Side-chain substitutions in a minibinder against an SMI1/KNR4 family protein

The target is an SMI1/KNR4 family protein from Thermomonosporaceae.

Target sequence: MSRERDRKAKSSGLDPRRFTPVEYREHVRTIRQVGPGELAGCSAGEVDTLMYVQQVGRVPWLYREFLLAMGKNPRPLLPTVDWSYPDLLQIKAEVIEDLRSDGVDTAFLDDALVIGLGSGSFIFYIPGASTAPDDPPVWTTTDGSDRKRIHATFREFLLSIAGSTGHAEVIR

Starting binder sequence: MSPLEKRAEELKEFVVEEFKEGMGSPFAEEDKEKLRKIYREFLEEFREAEKKGDPEKMIRAAKKYRHRIFRKVFRIKREIAKRR

Folding the sequences together gives this model.
Amino acid sequence: MSRERDRKAKSSGLDPRRFTPVEYREHVRTIRQVGPGELAGCSAGEVDTLMYVQQVGRVPWLYREFLLAMGKNPRPLLPTVDWSYPDLLQIKAEVIEDLRSDGVDTAFLDDALVIGLGSGSFIFYIPGASTAPDDPPVWTTTDGSDRKRIHATFREFLLSIAGSTGHAEVIR
Amino acid sequence: MSPLEKRAEELKEFVVEEFKEGMGSPFAEEDKEKLRKIYREFLEEFREAEKKGDPEKMIRAAKKYRHRIFRKVFRIKREIAKRR
Repeated sequence: MSRERDRKAKSSGLDPRRFTPVEYREHVRTIRQVGPGELAGCSAGEVDTLMYVQQVGRVPWLYREFLLAMGKNPRPLLPTVDWSYPDLLQIKAEVIEDLRSDGVDTAFLDDALVIGLGSGSFIFYIPGASTAPDDPPVWTTTDGSDRKRIHATFREFLLSIAGSTGHAEVIR
Repeated sequence: MSPLEKRAEELKEFVVEEFKEGMGSPFAEEDKEKLRKIYREFLEEFREAEKKGDPEKMIRAAKKYRHRIFRKVFRIKREIAKRR
């Protein structure tokens, strides 16, 4: 046990301000002991399809690299969140349809990447994807009226997920 | 039943749980009828996918309608709170 903790403390040298999504994936594999078939990445063609389907002009660099590294199967980290590539092709249109059925103005999603749909129906999104920084902020809302930035950067979002692991296995 | 069909049935139970939570809330009958409408739409979409032997569409329907019922309940509660 103590040797494993020491090894984790000396793991990948993850620089919280500069880590790459590949380094993040390897870090997660170390701390979560996930199987080799988990955390699979998308192809570049799949990212292009996502950009087209979600009607955004750009996928910000760090989110794109995340998708390539582990976006096809990131589910072990947040098992109750629809944030895997197949779901990403569906959730923006579904959310927009639902919000509009209640008369909610969906303009805030026009150039947004919807990156997850979670427990309690939180919509996780990157607003203004075409002009966002390479390491973009992450925002959340349930119904469009209480929109808030939960993380200033996507790296912060990823680190928050790695740090809050204990409850994800219980939430369905 | 296939593994995907078993998963679809499990996810259906979450939709049922969300629906029961909403129907058990102290809402007006007009608002409960909105929930019943969403639940009927879910059942239609889920059963149509099942009839076609498409468990992936059954799964997608269950995920979609779980969120729709939850969001409707959220909005009803919020509108009630605004009338205080």

Every structure and binding outcome here comes from computation, not measurement.

Let's talk about Arg78 to Lys, on the binder's third helix. In the starting design, our first baseline, Arg78 forms a salt bridge with target Asp143 and a hydrogen bond with target Ser145, both in a loop. The substitution is predicted to help binding.

Lysine keeps both interactions, and binder Arg60 gains packing against target Glu94. The slightly shorter cation may fit the loop more comfortably, though the local contacts do not explain the gain. Lys78 is carried forward in the new baseline.

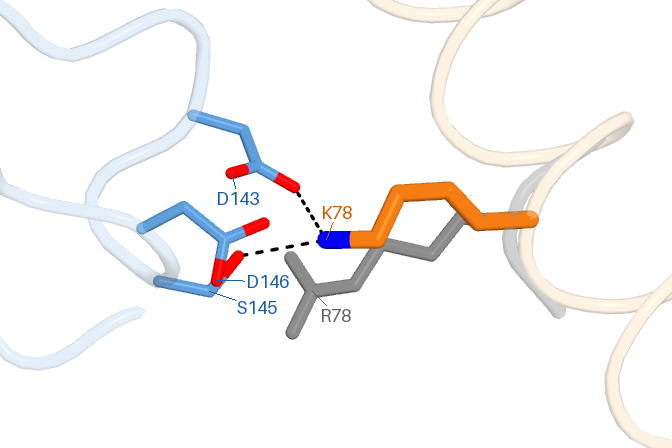
Binder Arg78 to Lys, with the old side chain in gray, the new one in orange, and target Asp143, Ser145 and Asp146 in blue. These views use one predicted model apiece and draw its polar contacts as dashes; only those that persist from model to model count as bonds in the text.

The next mutant changes binder Arg68 to His. The arginine faces a target helix, pairing with Glu97 and resting against Asp98. The predicted outcome is a loss of binding relative to the baseline.

Histidine still touches Asp98 and hydrogen-bonds to the backbone of target Glu94, but the salt bridge is gone. A short, mostly neutral ring probably suits this acidic surface less well, and Arg68 stays.

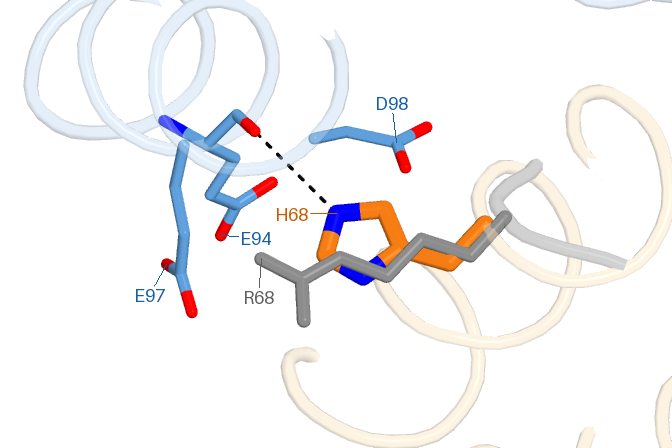
Binder Arg68 to His, beside target Glu94, Glu97 and Asp98.

Binder Arg71, a helical turn along, forms a salt bridge with target Asp98, hydrogen-bonds to the backbone of target Ser121 and Thr142, and touches target Asp143. With Arg71 to Tyr, the computed affinity is lower than the baseline's.

Tyrosine lies against target Asp98, Leu99, Asp102 and Asp143 and hydrogen-bonds to Asp102. That apparently cannot repay the lost salt bridge and backbone bonds, and binder His67 also loses a hydrogen bond to target Ser121. The mutant is set aside.

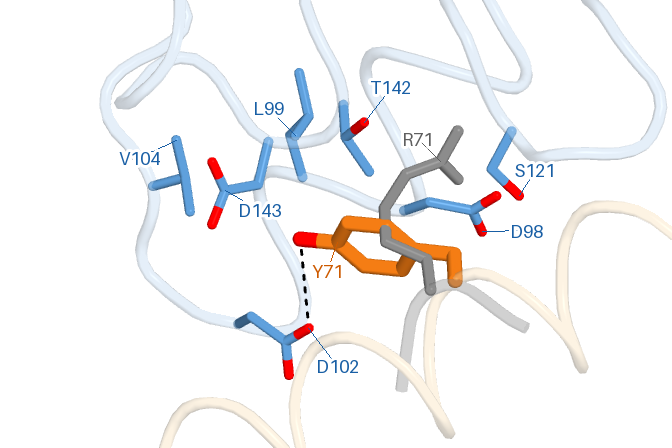
Binder Arg71 to Tyr, among target Asp98, Leu99, Asp102, Ser121, Thr142 and Asp143.

Earlier in the same helix, binder Lys63 forms salt bridges with target Asp82 and Asp87, while sitting near the like charge of the target's Arg75. After Lys63 to Ala, the binder is expected to hold the target more loosely than the baseline does.

Alanine only grazes Asp82. Any relief from repulsion seems to be outweighed by the loss of the salt bridges, so Lys63 is kept.

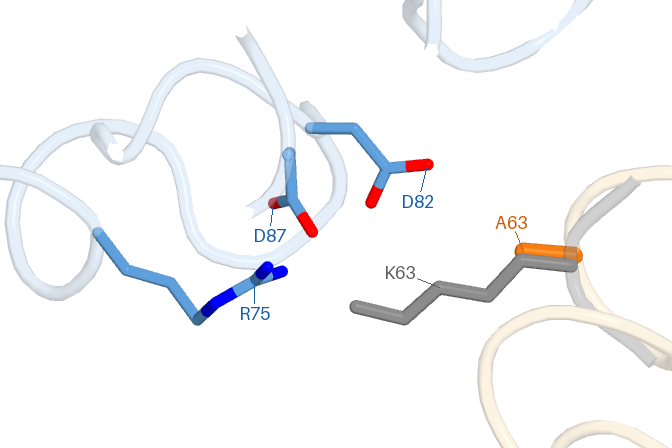
Binder Lys63 to Ala, near target Arg75, Asp82 and Asp87.

Consider binder Arg60 to Ala. This third-helix arginine pairs with target Asp82, Asp87 and Glu94, and packs against Gln90 and Glu94. The substitution hurts predicted binding.

Alanine makes no lasting contact with the target. A methyl group has neither the reach nor the charge to engage this acidic cluster, which likely accounts for the loss. The baseline stands.

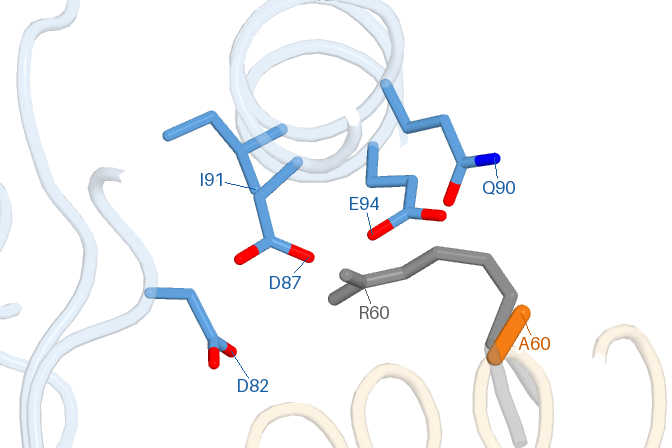
Binder Arg60 to Ala, with target Asp82, Asp87, Gln90 and Glu94.

Another mutant changes the binder's Arg75 to Lys. From the third helix, the arginine touches target loop residues Asp102 and Asp143 and forms a salt bridge with each. The modelled outcome is a loss of binding.

Lysine still touches Asp102 but makes neither salt bridge, and binder Arg71 loses contact with Asp143. Charge alone seems insufficient here: arginine's broad guanidinium group can probably span the two carboxylates in a way that a single amino group cannot. Arg75 is retained.

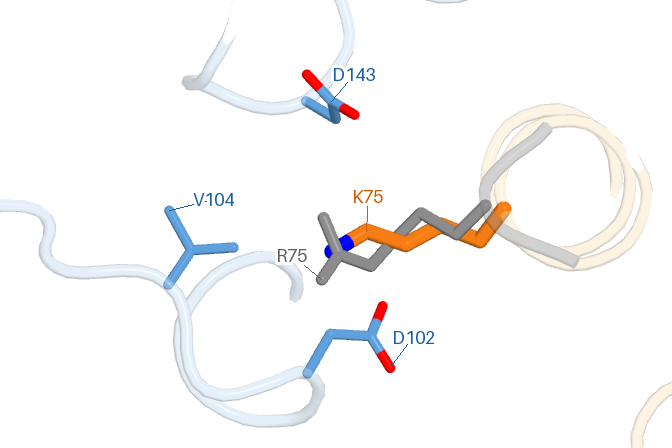
Binder Arg75 to Lys, with target Asp102, Val104 and Asp143.

Binder Lys78 to Ala trims the side chain that bonds to target Asp143 and Ser145. This mutant's predicted affinity is far lower than the baseline's.

Alanine has no stable partner on the target, and contacts shift around binder Arg60, His67 and Arg71. Since lysine and arginine both engage the loop, a long cation here plausibly anchors this end of the helix. Lys78 stays.

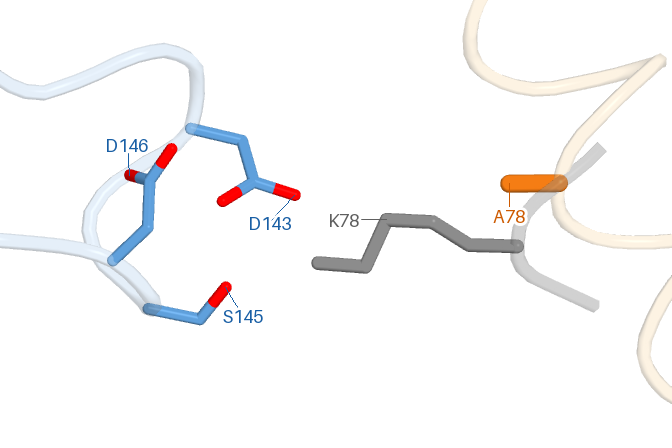
Binder Lys78 to Ala, beside target Asp143, Ser145 and Asp146.

Binder Arg71 to Gln replaces the residue that links target Asp98 with the backbone of Ser121 and Thr142. After this substitution, the binder is predicted to hold on much more loosely than the baseline does.

Glutamine keeps the backbone hydrogen bonds and packs against the same residues, but loses the salt bridge and the contact with target Asp143. Those backbone bonds alone appear inadequate, although the contacts do not show why glutamine fares worse than tyrosine. The mutant is dropped.

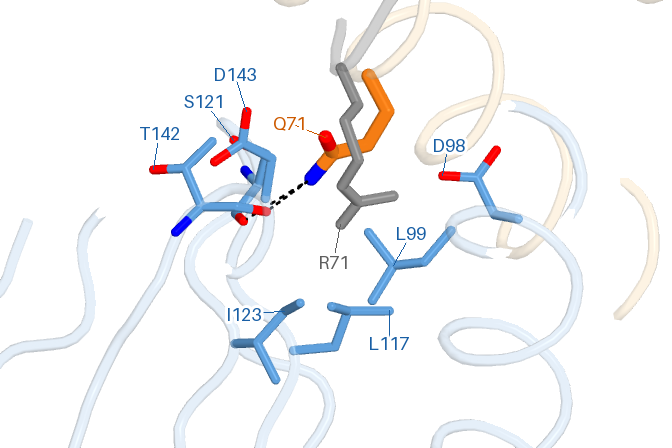
Binder Arg71 to Gln, among target Asp98, Ser121, Thr142 and Asp143.

Now take binder Lys64 to Tyr, at a third-helix position where lysine rests against target Glu94 without a salt bridge. The substitution is computed to hurt binding.

Tyrosine touches both Glu94 and Glu97 on the target helix, so wider contact is no guarantee of improvement. The lysine's charge may attract these acids even without direct pairing. Lys64 remains.

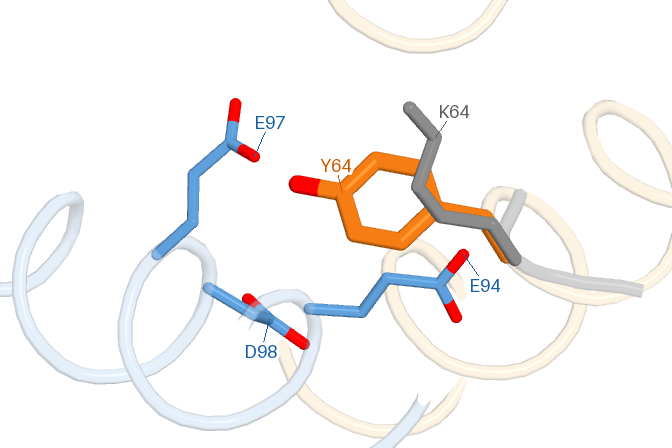
Binder Lys64 to Tyr, facing target Glu94, Glu97 and Asp98.

Binder Phe74 to Tyr adds a hydroxyl to a ring that lies against target loop residues Thr142 and Asp143. The predicted outcome is no real change in binding.

The ring keeps its packing, and the hydroxyl hydrogen-bonds to target Asp146. Such a bond may do little more than replace the bonds each group would make with water. The baseline keeps Phe74.

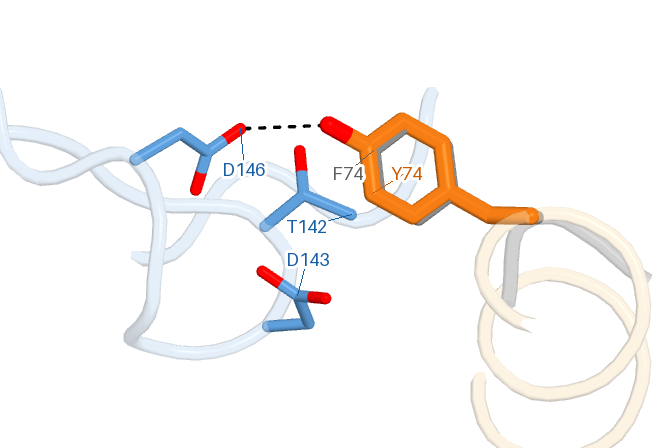
Binder Phe74 to Tyr, beside target Thr142, Asp143 and Asp146.

Binder Arg71 to Trp puts a large aromatic group in place of the side chain bonded to target Asp98, Ser121 and Thr142. The mutant's modelled affinity is about the same as the baseline's.

Tryptophan lies along the target from Gly118 through Phe122, touches Thr142 and hydrogen-bonds to the Gly118 backbone. Other contacts shift too: binder His67 gains a hydrogen bond to target Asp82, while binder Lys63 loses its salt bridge there. Broad packing on a different patch seemingly offsets the missing Asp98 salt bridge. With no clear advantage to the swap, Arg71 is kept.

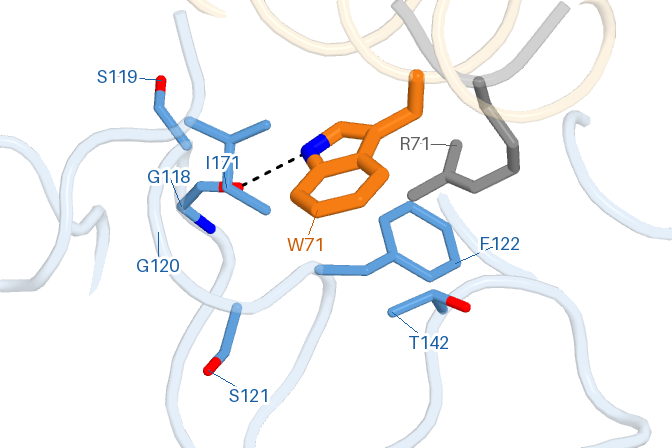
Binder Arg71 to Trp, with target Gly118 through Phe122, Thr142 and Ile171.

Binder Arg75 to Gln removes the charge that pairs with target Asp102 and Asp143. Afterward, the binder's predicted hold on the target is far looser than the baseline's.

Glutamine merely brushes Asp102. Binder Arg71 also shifts toward target Asp98 and Leu99, giving up its backbone bonds to Ser121 and Thr142. Losing the charge and disturbing a neighbor may explain why this costs more than lysine does. The baseline is unchanged.

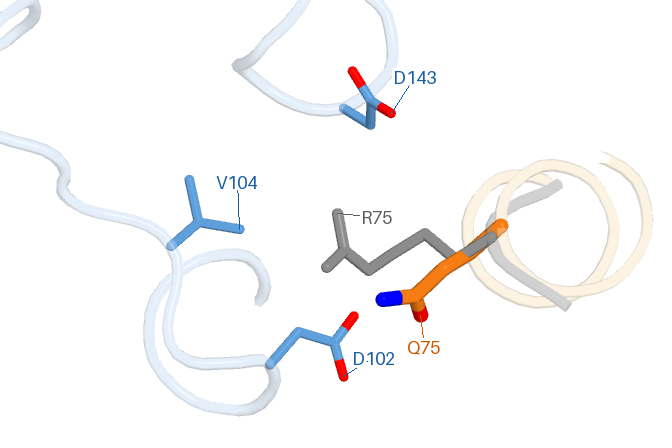
Binder Arg75 to Gln, near target Asp102, Val104 and Asp143.

Let's turn to binder Phe74 to Met, which exchanges the ring lying against target Thr142 and Asp143 for a flexible chain. It is predicted to hurt binding.

Methionine finds no consistent contact, and binder Arg71 and Arg75 both stop packing against Asp143. Because phenylalanine and tyrosine perform alike, a rigid, flat ring is probably what suits this loop. Phe74 stays.

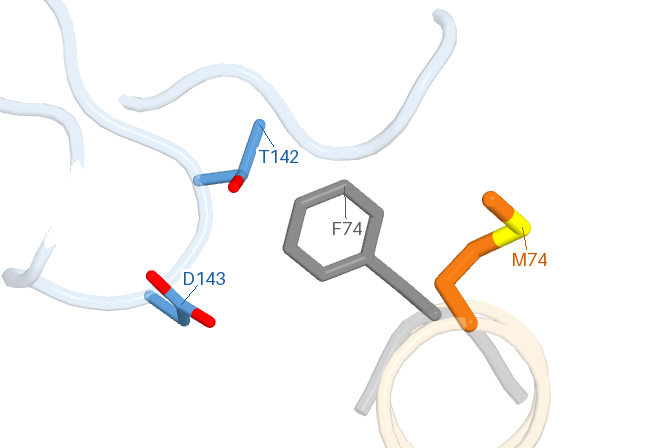
Binder Phe74 to Met, beside target Thr142 and Asp143.

Binder Arg60 to Lys preserves the charge of the residue that pairs with target Asp82, Asp87 and Glu94 and touches Gln90. The computed outcome is a large loss of binding.

Lysine retains only the Gln90 contact, suggesting that the cluster needs arginine's reach and its fan of hydrogen-bond donors. The contacts leave unexplained why lysine fares worse than alanine. Arg60 is kept.

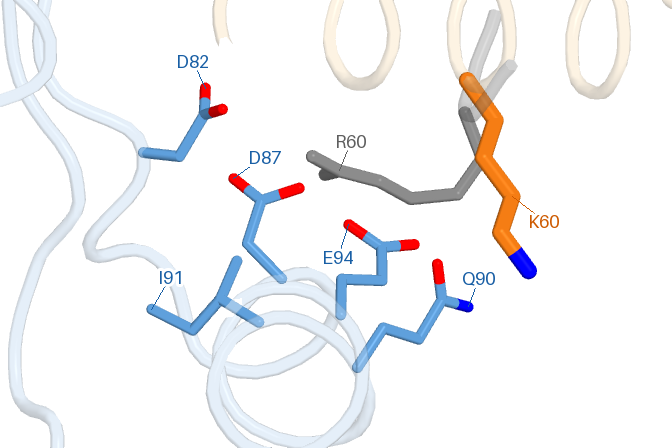
Binder Arg60 to Lys, with target Asp82, Asp87, Gln90 and Glu94.

Binder Phe70 to Val shrinks a third-helix side chain that sits against target Gly120 and Ser121. This mutant's predicted affinity is higher than the baseline's.

Valine touches the same residues, while its neighbors gain contacts. Binder Arg66 hydrogen-bonds to the backbone of target Ser119, binder His67 hydrogen-bonds to target Asp82, and binder Arg71 packs against target Thr142. The smaller side chain may let the helix settle closer to the target. Val70 joins the baseline.

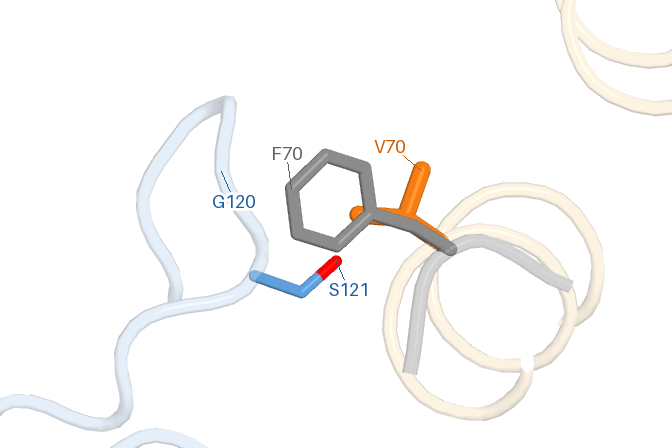
Binder Phe70 to Val, against target Gly120 and Ser121.

The best design overall combines Arg78 to Lys with Phe70 to Val. It is predicted to bind better than the starting design, and its interface is modelled with confidence.

Final binder sequence: MSPLEKRAEELKEFVVEEFKEGMGSPFAEEDKEKLRKIYREFLEEFREAEKKGDPEKMIRAAKKYRHRIVRKVFRIKKEIAKRR

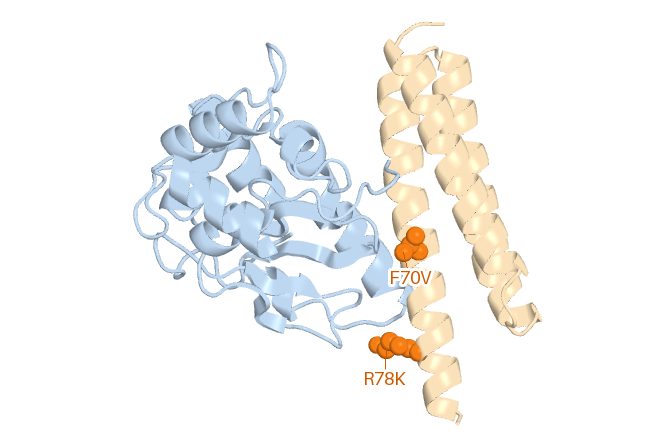
The final complex, with the target in pale blue, the binder in pale orange, and the side chains of binder Val70 and Lys78 as orange spheres.

For this target, the predictions favor a helix that presents positive side chains to an acidic surface. They prefer arginine at binder positions 60 and 75, where one side chain joins separate carboxylates, and at 68, opposite target Glu97. Lysine suits binder positions 63 and 64, and outperforms arginine at 78, beside target Asp143 and Ser145. Binder position 71 accepts either arginine, with its salt bridge and backbone bonds, or tryptophan, with its broad packing. Against the target's loops, the predictions favor an aromatic ring at binder position 74 and a compact valine at 70.

They disfavor alanine at binder positions 60, 63 and 78, tyrosine at 64 and 71, histidine at 68, glutamine at 71 and 75, and methionine at 74. They also caution against treating lysine and arginine as interchangeable: the swap that improves predicted binding at 78 weakens it at 75, and sharply so at 60.